Client: A phenylalanine sits on a loop of my target, with a tryptophan close by on either side in the sequence. The protein is an archaeal putative phage metallopeptidase domain-containing protein, and I have a 76-residue minibinder designed against it.

Target: MNVEKAPDIQILLDRLLAAFEFAGEMQHVNTARIIAMRSHDSKARAYARIWNFPDIWQKALDVKTYYIIEVLAHHFDPLNEEEKLKVLIHELMHIPKTFSGALVPHLCFNKRINDKSVNVFYEKFKKAEREMPPASSERTQSIYTPAE

Starting binder: MTPEEEAAQDAKISAEIKELIKQFADVIEKSTKKSYQYKMQILSLLLKIKNPDLKQALFEEFFQVYVAFMAYLEDQ

The predicted pose of the binder on its target:
Amino acid sequence: MNVEKAPDIQILLDRLLAAFEFAGEMQHVNTARIIAMRSHDSKARAYARIWNFPDIWQKALDVKTYYIIEVLAHHFDPLNEEEKLKVLIHELMHIPKTFSGALVPHLCFNKRINDKSVNVFYEKFKKAEREMPPASSERTQSIYTPAE
Amino acid sequence: MTPEEEAAQDAKISAEIKELIKQFADVIEKSTKKSYQYKMQILSLLLKIKNPDLKQALFEEFFQVYVAFMAYLEDQ
């Protein structure tokens, strides 16, 4: 099984999280601390997986929290863009509000991660993208400046 | 230890960690026992890195291979 960085998936994640930031959603998620990867020839049947590093080791090492979102090429790559975005939203929903390095299970504190809850976020994403100012030269007078 | 001595020690340990990361990646599908041994060796050496920015960068390199190992194990 070959696992490599996935710049194309990183672009999709950055797009999702920029729209969610505009919409006031997922404010706890730091896009700079999520690494997109792609696995080839995986035997798993999932479209994607999210990986954490054990919290006790992160604390022992005194390192910053990272998550890896892995897409499984054979299952993920044939999906259309809407389906791909929904799969990625599903993985992002596993990241706790504390951004602690833990993972939220599919059912936690009466909160569900399922097709319904993913679709709620997808609709918020679509709304946010329609309402966001375009990043272009026409916006130079009001262009968002990335933080230093 | 002087800052120059700490930097020299960090550089030596860093080179060792990078070599071990390569060896870890090479054995993931060949030996689960060796994979766990390399993982623990790398973690032990990471604890000895004094420069926090260097430690963070080395951890990021390690974490990518660690996920490849965990993904392989889950697939078994």
């Amino acid at each position: 099984m070959n696992v490599e960085k996935a710049p194309d998936i990183q672009i999709l994640l950055d797009r999702l999280l920029a729209a969610f930031e505009f919409a006031g959603e997922m404010q706890h998620v730091n896009t700079a601390r999520i690494i997109a990867m792609r696995s080839h020839d995986s035997k798993a049947r999932a479209y994607a997986r999210i990986w954490n590093f054990p919290d006790i080791w992160q604390k022992a090492l005194d390192v910053k929290t990272y998550y890896i979102i892995e897409v499984l090429a054979h299952h993920f790559d044939p999906l259309n863009e809407e389906e791909k975005l929904k799969v990625l939203i599903h993985e992002l929903m596993h990241i706790p509000k504390t951004f602690s390095g833990a993972l939220v299970p599919h059912l936690c504190f009466n909160k569900r991660i399922n097709d319904k809850s993913v679709n709620v976020f997808y609709e918020k994403f679509k709304k946010a993208e329609r309402e966001m100012p375009p990043a272009s030269s026409e916006r130079t007078q009001s262009i968002y400046t990335p933080a230093e | 230890m002087t800052p120059e001595e700490e930097a020299a020690q960090d550089a030596k340990i860093s080179a060792e960690i990078k070599e071990l990361i390569k060896q870890f990646a090479d054995v993931i599908e060949k030996s689960t026992k060796k994979s766990y041994q390399y993982k623990m060796q790398i973690l032990s050496l990471l604890l000895k890195i004094k420069n926090p920015d260097l430690k963070q960068a080395l951890f990021e390199e390690f974490f990518q291979v660690y996920v490849a190992f965990m993904a392989y194990l889950e697939d078994q």

Consultant: That phenylalanine is target F53, flanked by W51 on a strand and W57 on a helix. The binder's third helix runs across this surface, while its second lies against target W57. Every structure and binding effect here is predicted; none is measured. Substitutions always refer to the binder, and each trial builds on the reference, the best design so far.

Client: Characterise the effect of L47Y with V67I on binding.

Consultant: Unfavourable: predicted binding suffers greatly. Binder L47, on the second helix, packs against target W57, A60 and L61, whereas tyrosine only grazes the last two. Isoleucine at 67 keeps valine's partners, target W51 and I68. I suspect tyrosine fits poorly, though the pairing leaves that open.

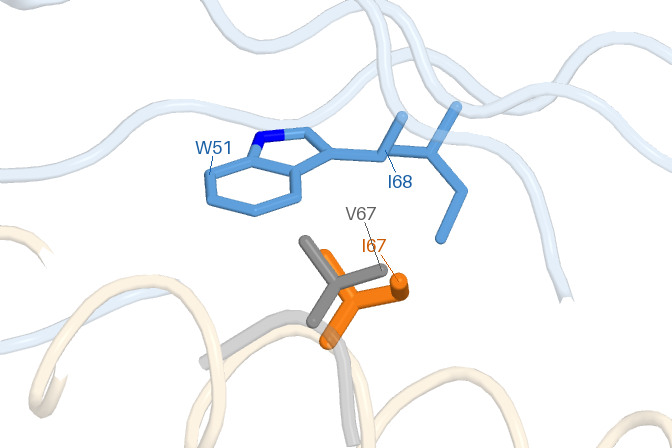
V67I beside target W51 and I68, with the old side chain gray, the new one orange and target residues blue. The close-ups each come from a single predicted structure, whose polar contacts are dashed; only those that persist from model to model count as bonds in the text.

Client: Do L43K and F63V leave the target bound more firmly than the reference does?

Consultant: No, far less firmly, by prediction. Binder F63, midway along the third helix, touches target N52, F53, Y66, Y67 and I68; valine reaches only I68. Lysine at binder 43 keeps target W57 but loses F53. Both substitutions probably strip hydrophobic cover from that ring.

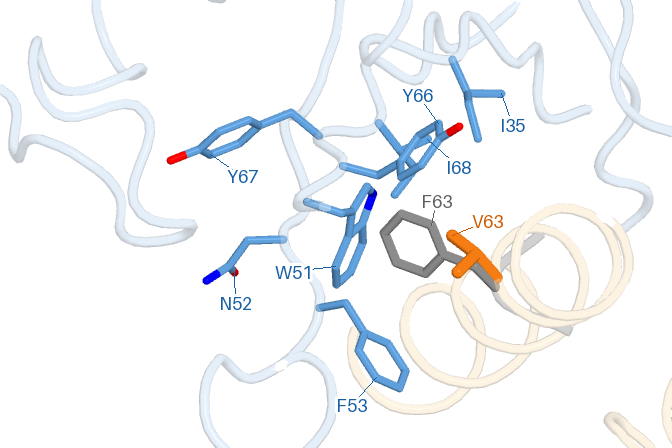
F63V among target F53, Y66, Y67 and I68.

Client: Is F59K with Y72L bad news for binding?

Consultant: Yes, very bad news: no reliable bound arrangement is predicted. Binder F59 normally nestles among target F53, L61 and V63, a greasy spot where a charge would be costly. Binder Y72 only brushes target M1, so lysine is the likelier cause.

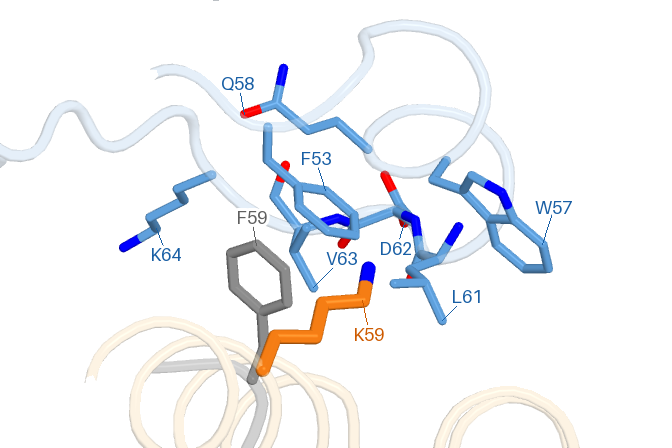
F59K laid onto the reference's pose, near target F53, L61 and V63.

Client: What is the effect of F59L with F62Q?

Consultant: Unfavourable: predicted binding suffers severely, and the binder's placement is uncertain. Both original phenylalanines lean on target F53. Leucine stays hydrophobic and glutamine is polar, but neither offers an aromatic face, which may be what is missing.

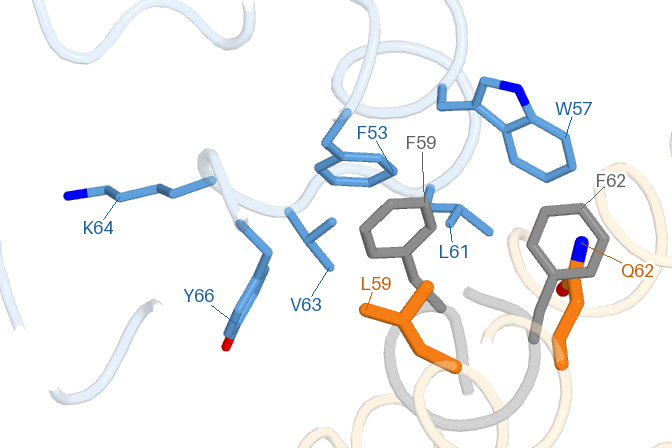
F59L and F62Q near target F53, L61 and V63.

Client: Is the target held more firmly with F63M and Q64I?

Consultant: No, less firmly in the prediction. Methionine at binder 63 retains target Y66 and I68 but gives up N52, F53 and Y67. Isoleucine at 64 adds target K5 to glutamine's contact with M37. The missing ring plausibly outweighs that gain.

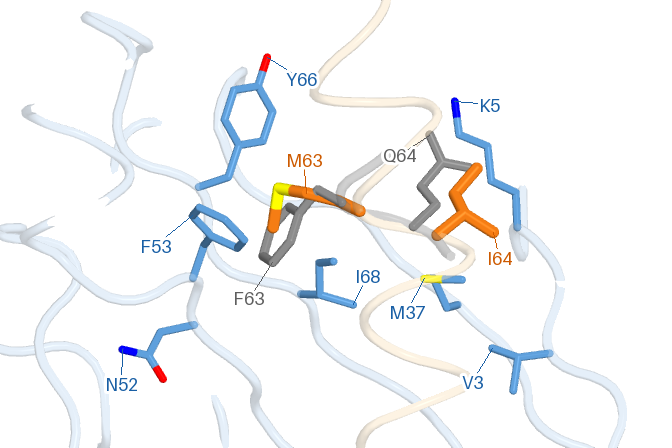
F63M and Q64I with target K5, M37, F53, Y66 and I68.

Client: Are E29F and L47I bad news?

Consultant: Yes, the predicted news is bad. On the first helix, binder E29 trades a hydrogen bond to the backbone of target M1 for phenylalanine packing. Isoleucine at 47 merely skims target W57 and L61, perhaps because it branches closer to the backbone than leucine. Either change could be responsible.

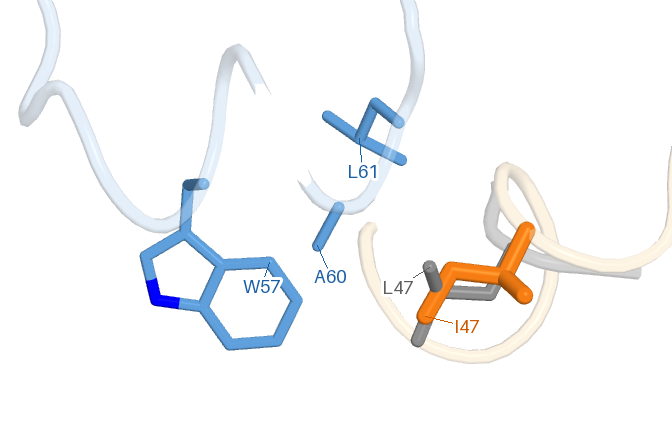
L47I facing target W57, A60 and L61.

Client: Characterise L46I with A68L.

Consultant: Unfavourable: modelled binding suffers. Isoleucine at binder 46 presses on target L61, which leucine only grazes, and leucine at 68 keeps alanine's contact with target V3. Binder L47 does lose target A60, but the contacts don't clearly explain the decline.

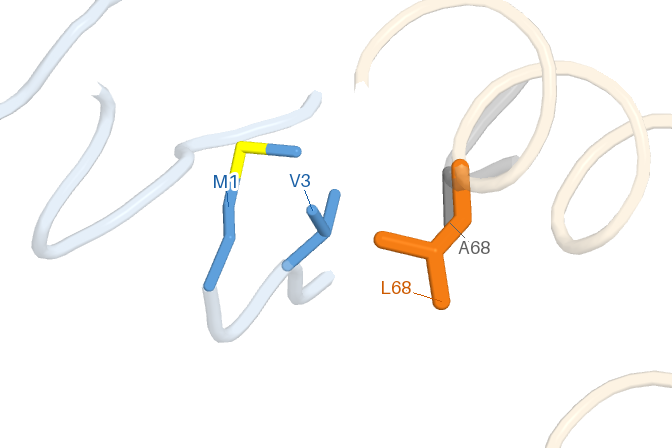
A68L beside target M1 and V3.

Client: Do F59M and D75E give a firmer hold?

Consultant: No, a far weaker one is predicted, with no dependable pose. In the reference, binder D75 ends the third helix with hydrogen bonds to target S42 and the K43 backbone, plus a salt bridge to R49. Glutamate preserves the charge, while methionine removes the ring at 59, so I suspect methionine more.

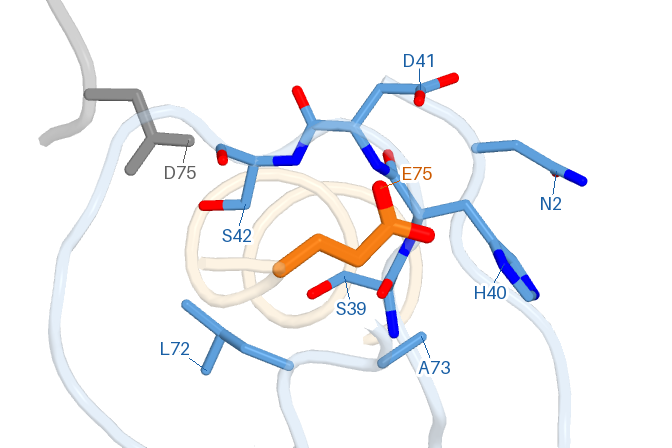
D75E laid onto the reference's pose, near target H40, D41 and S42.

Client: Is I13L with Q64M bad news?

Consultant: No, the prediction is good news, and this becomes the reference. Binder 13, on the first helix, has no steady target contact either way. Methionine at 64 keeps target M37 and adds K5; its flexible, nonpolar chain may suit those strand residues. Isoleucine reaches both too, in a pair that fares worse, so that contact guarantees nothing, and I13L may contribute.

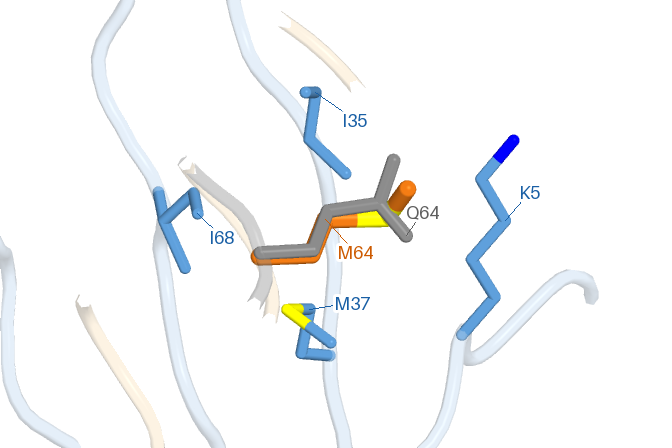
Q64M with target K5, I35, M37 and I68.

Client: What effect do Q56L and D75E have?

Consultant: Neutral: predicted binding is essentially unaltered, so the reference stays. Leucine at binder 56 loses the hydrogen bond to target K64's backbone but adds Y66 to its packing on V63 and K64. Glutamate at 75 preserves aspartate's hydrogen bonds and salt bridge. Its tolerance here points further toward F59M as the earlier problem.

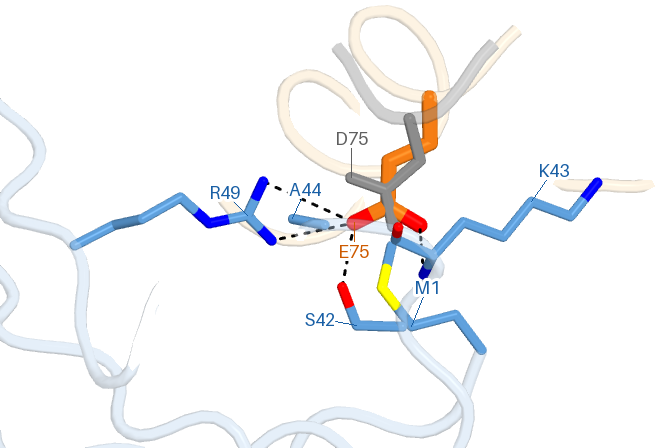
D75E beside target M1, S42, K43 and R49.

Client: Do Q56W and A71H bind the target more firmly?

Consultant: No, much less firmly, and the prediction settles on no trustworthy complex. Binder Q56 lies along the target loop at V63 and K64, and little A71 sits against target M1 and W51. Either new ring might crowd its neighbours, but without a pose I cannot tell.

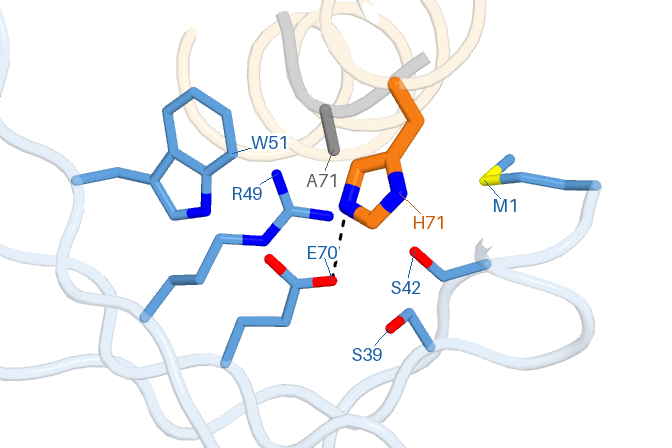
A71H near target M1, R49 and W51.

Client: Is F59W with F63W bad news?

Consultant: Yes, very bad news for predicted binding. Both tryptophans still meet target F53, but the one at binder 59 loses target L61 and the one at 63 loses target Y67. Aromatic character alone seems insufficient; the larger rings probably fit less well.

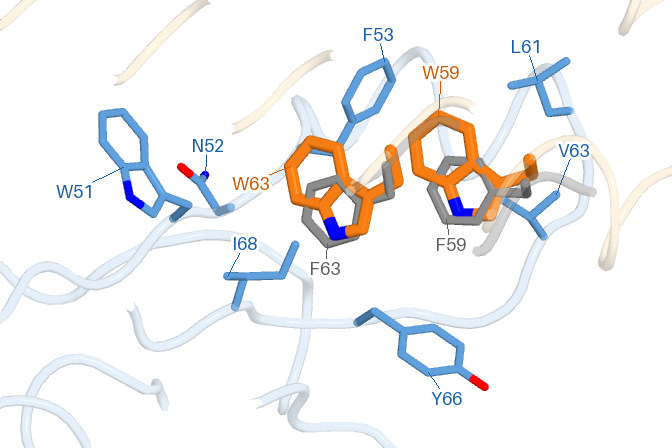
F59W and F63W around target F53, L61, V63 and Y66.

Client: Characterise Q56D with F63I.

Consultant: Unfavourable: computed binding suffers. Aspartate at binder 56 gives up glutamine's packing but keeps the backbone hydrogen bond, adding another to target Y66 and a salt bridge to R33. Isoleucine at 63 holds only target F53 and I68. The new polar links apparently cannot repay the lost packing.

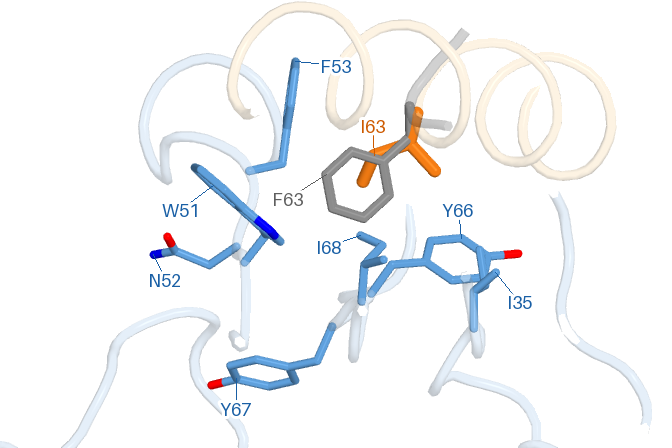
F63I among target F53, Y66, Y67 and I68.

Client: Is the hold firmer with F24M and E60R?

Consultant: Yes, firmer by prediction, making this the new reference. Binder 24, on the first helix, has no lasting target contact before or after. Arginine at binder 60 packs on target I35 and Y66 as glutamate does, but loses the hydrogen bond to Y66 and approaches the like-charged K5. Although binder K55 gains target V63, the contacts don't explain the improvement, and neither substitution can be singled out.

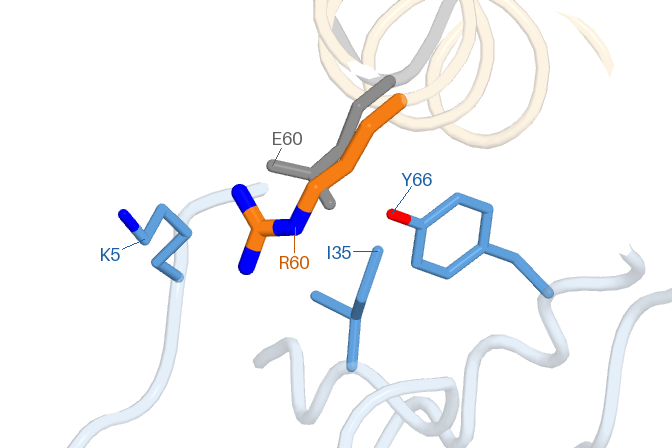
E60R with target K5, I35 and Y66.

Client: Are L46H and L47N bad news?

Consultant: Yes, bad news in the prediction. Histidine at binder 46 only brushes target L61 and V63. Asparagine at 47 abandons target W57 and L61, and scarcely reaches A60. A short polar side chain probably leaves that hydrophobic helix poorly covered.

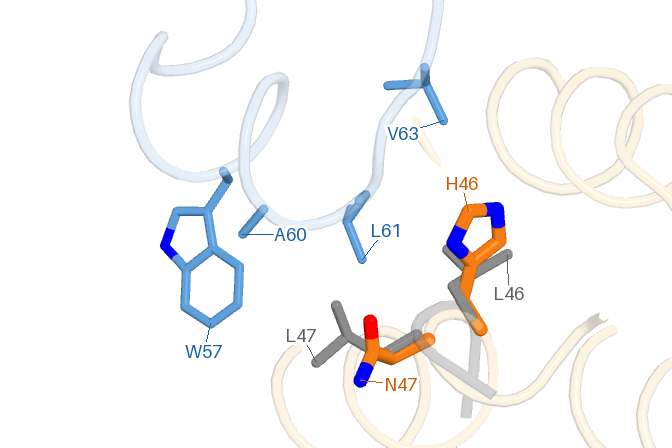
L46H and L47N facing target W57, A60, L61 and V63.

Client: What is the effect of F59H with E74V?

Consultant: Neutral: predicted binding is about unaltered, and the reference stands. Histidine at binder 59 keeps target F53 and V63 while losing L61 and Y66. Valine at 74 only grazes target R49 and W51, where glutamate packs on W51. Given the other replacements at 59, a flat ring near phenylalanine's size may matter more than hydrophobicity alone.

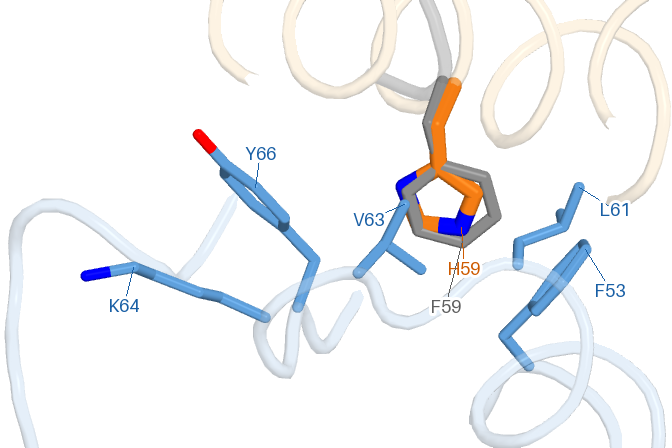
F59H with target F53, L61, V63 and Y66.

Client: Do Y66V and V67L leave the target bound more firmly?

Consultant: No, far less firmly, as modelled. Binder Y66 covers target F53 and P54, while valine reaches only F53. Leucine at 67 adds target V3 to W51 and I68, but distant binder L47 loses target W57 and A60. The shorter side chain at 66, the bulkier one at 67, or both may shift the binder.

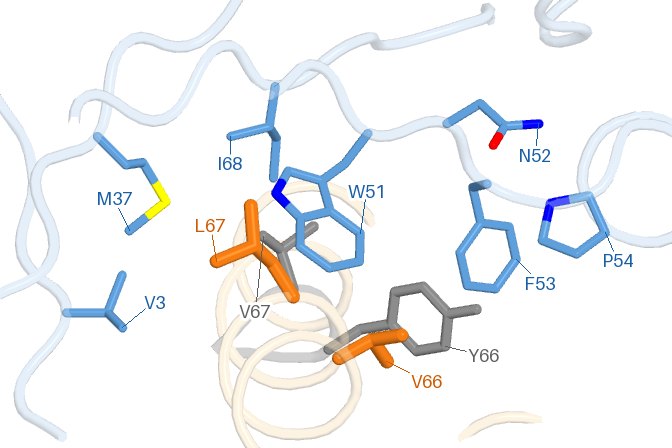
Y66V and V67L with target V3, W51, F53, P54 and I68.

Client: Which design comes out best overall?

Consultant: The one carrying I13L, F24M, E60R and Q64M. Its predicted binding is far better than the starting design's, and its interface is modelled with confidence.

Final binder: MTPEEEAAQDAKLSAEIKELIKQMADVIEKSTKKSYQYKMQILSLLLKIKNPDLKQALFREFFMVYVAFMAYLEDQ

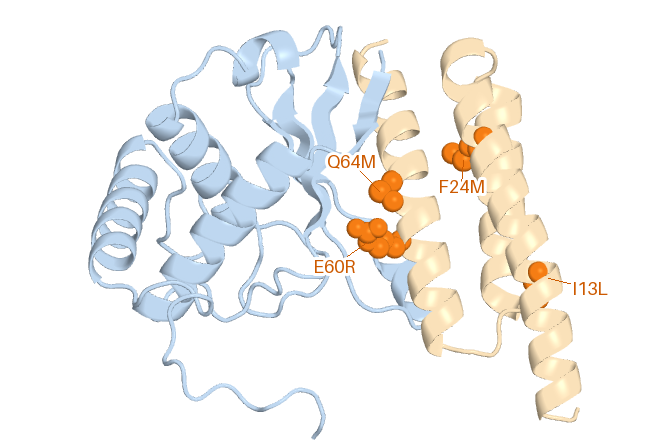
The whole final complex, target pale blue and binder pale orange, with side chains that differ from the start as orange spheres.

Client: What does this target want from a binder?

Consultant: The predictions favour aromatic rings around target F53, supplied by binder F59, F62, F63 and Y66. Every design that replaces F63 fares worse, and at 59 only histidine appears tolerated. They also favour leucines at binder 43 and 47 against target W57, and compact V67 and A71 against target W51.

At the edges, they favour methionine at binder 64 over the target's strands, and an acid at 75, aspartate or glutamate, for target S42, K43 and R49. Binder 56 accepts glutamine or leucine. Arginine at 60 is favoured as tested, together with F24M.

Because the substitutions come in pairs, these individual preferences remain inferences. On that basis, avoid non-aromatic side chains or tryptophan at binder 59 and 63, polar replacements for the leucines facing target W57, and extra bulk at binder 67 and 71.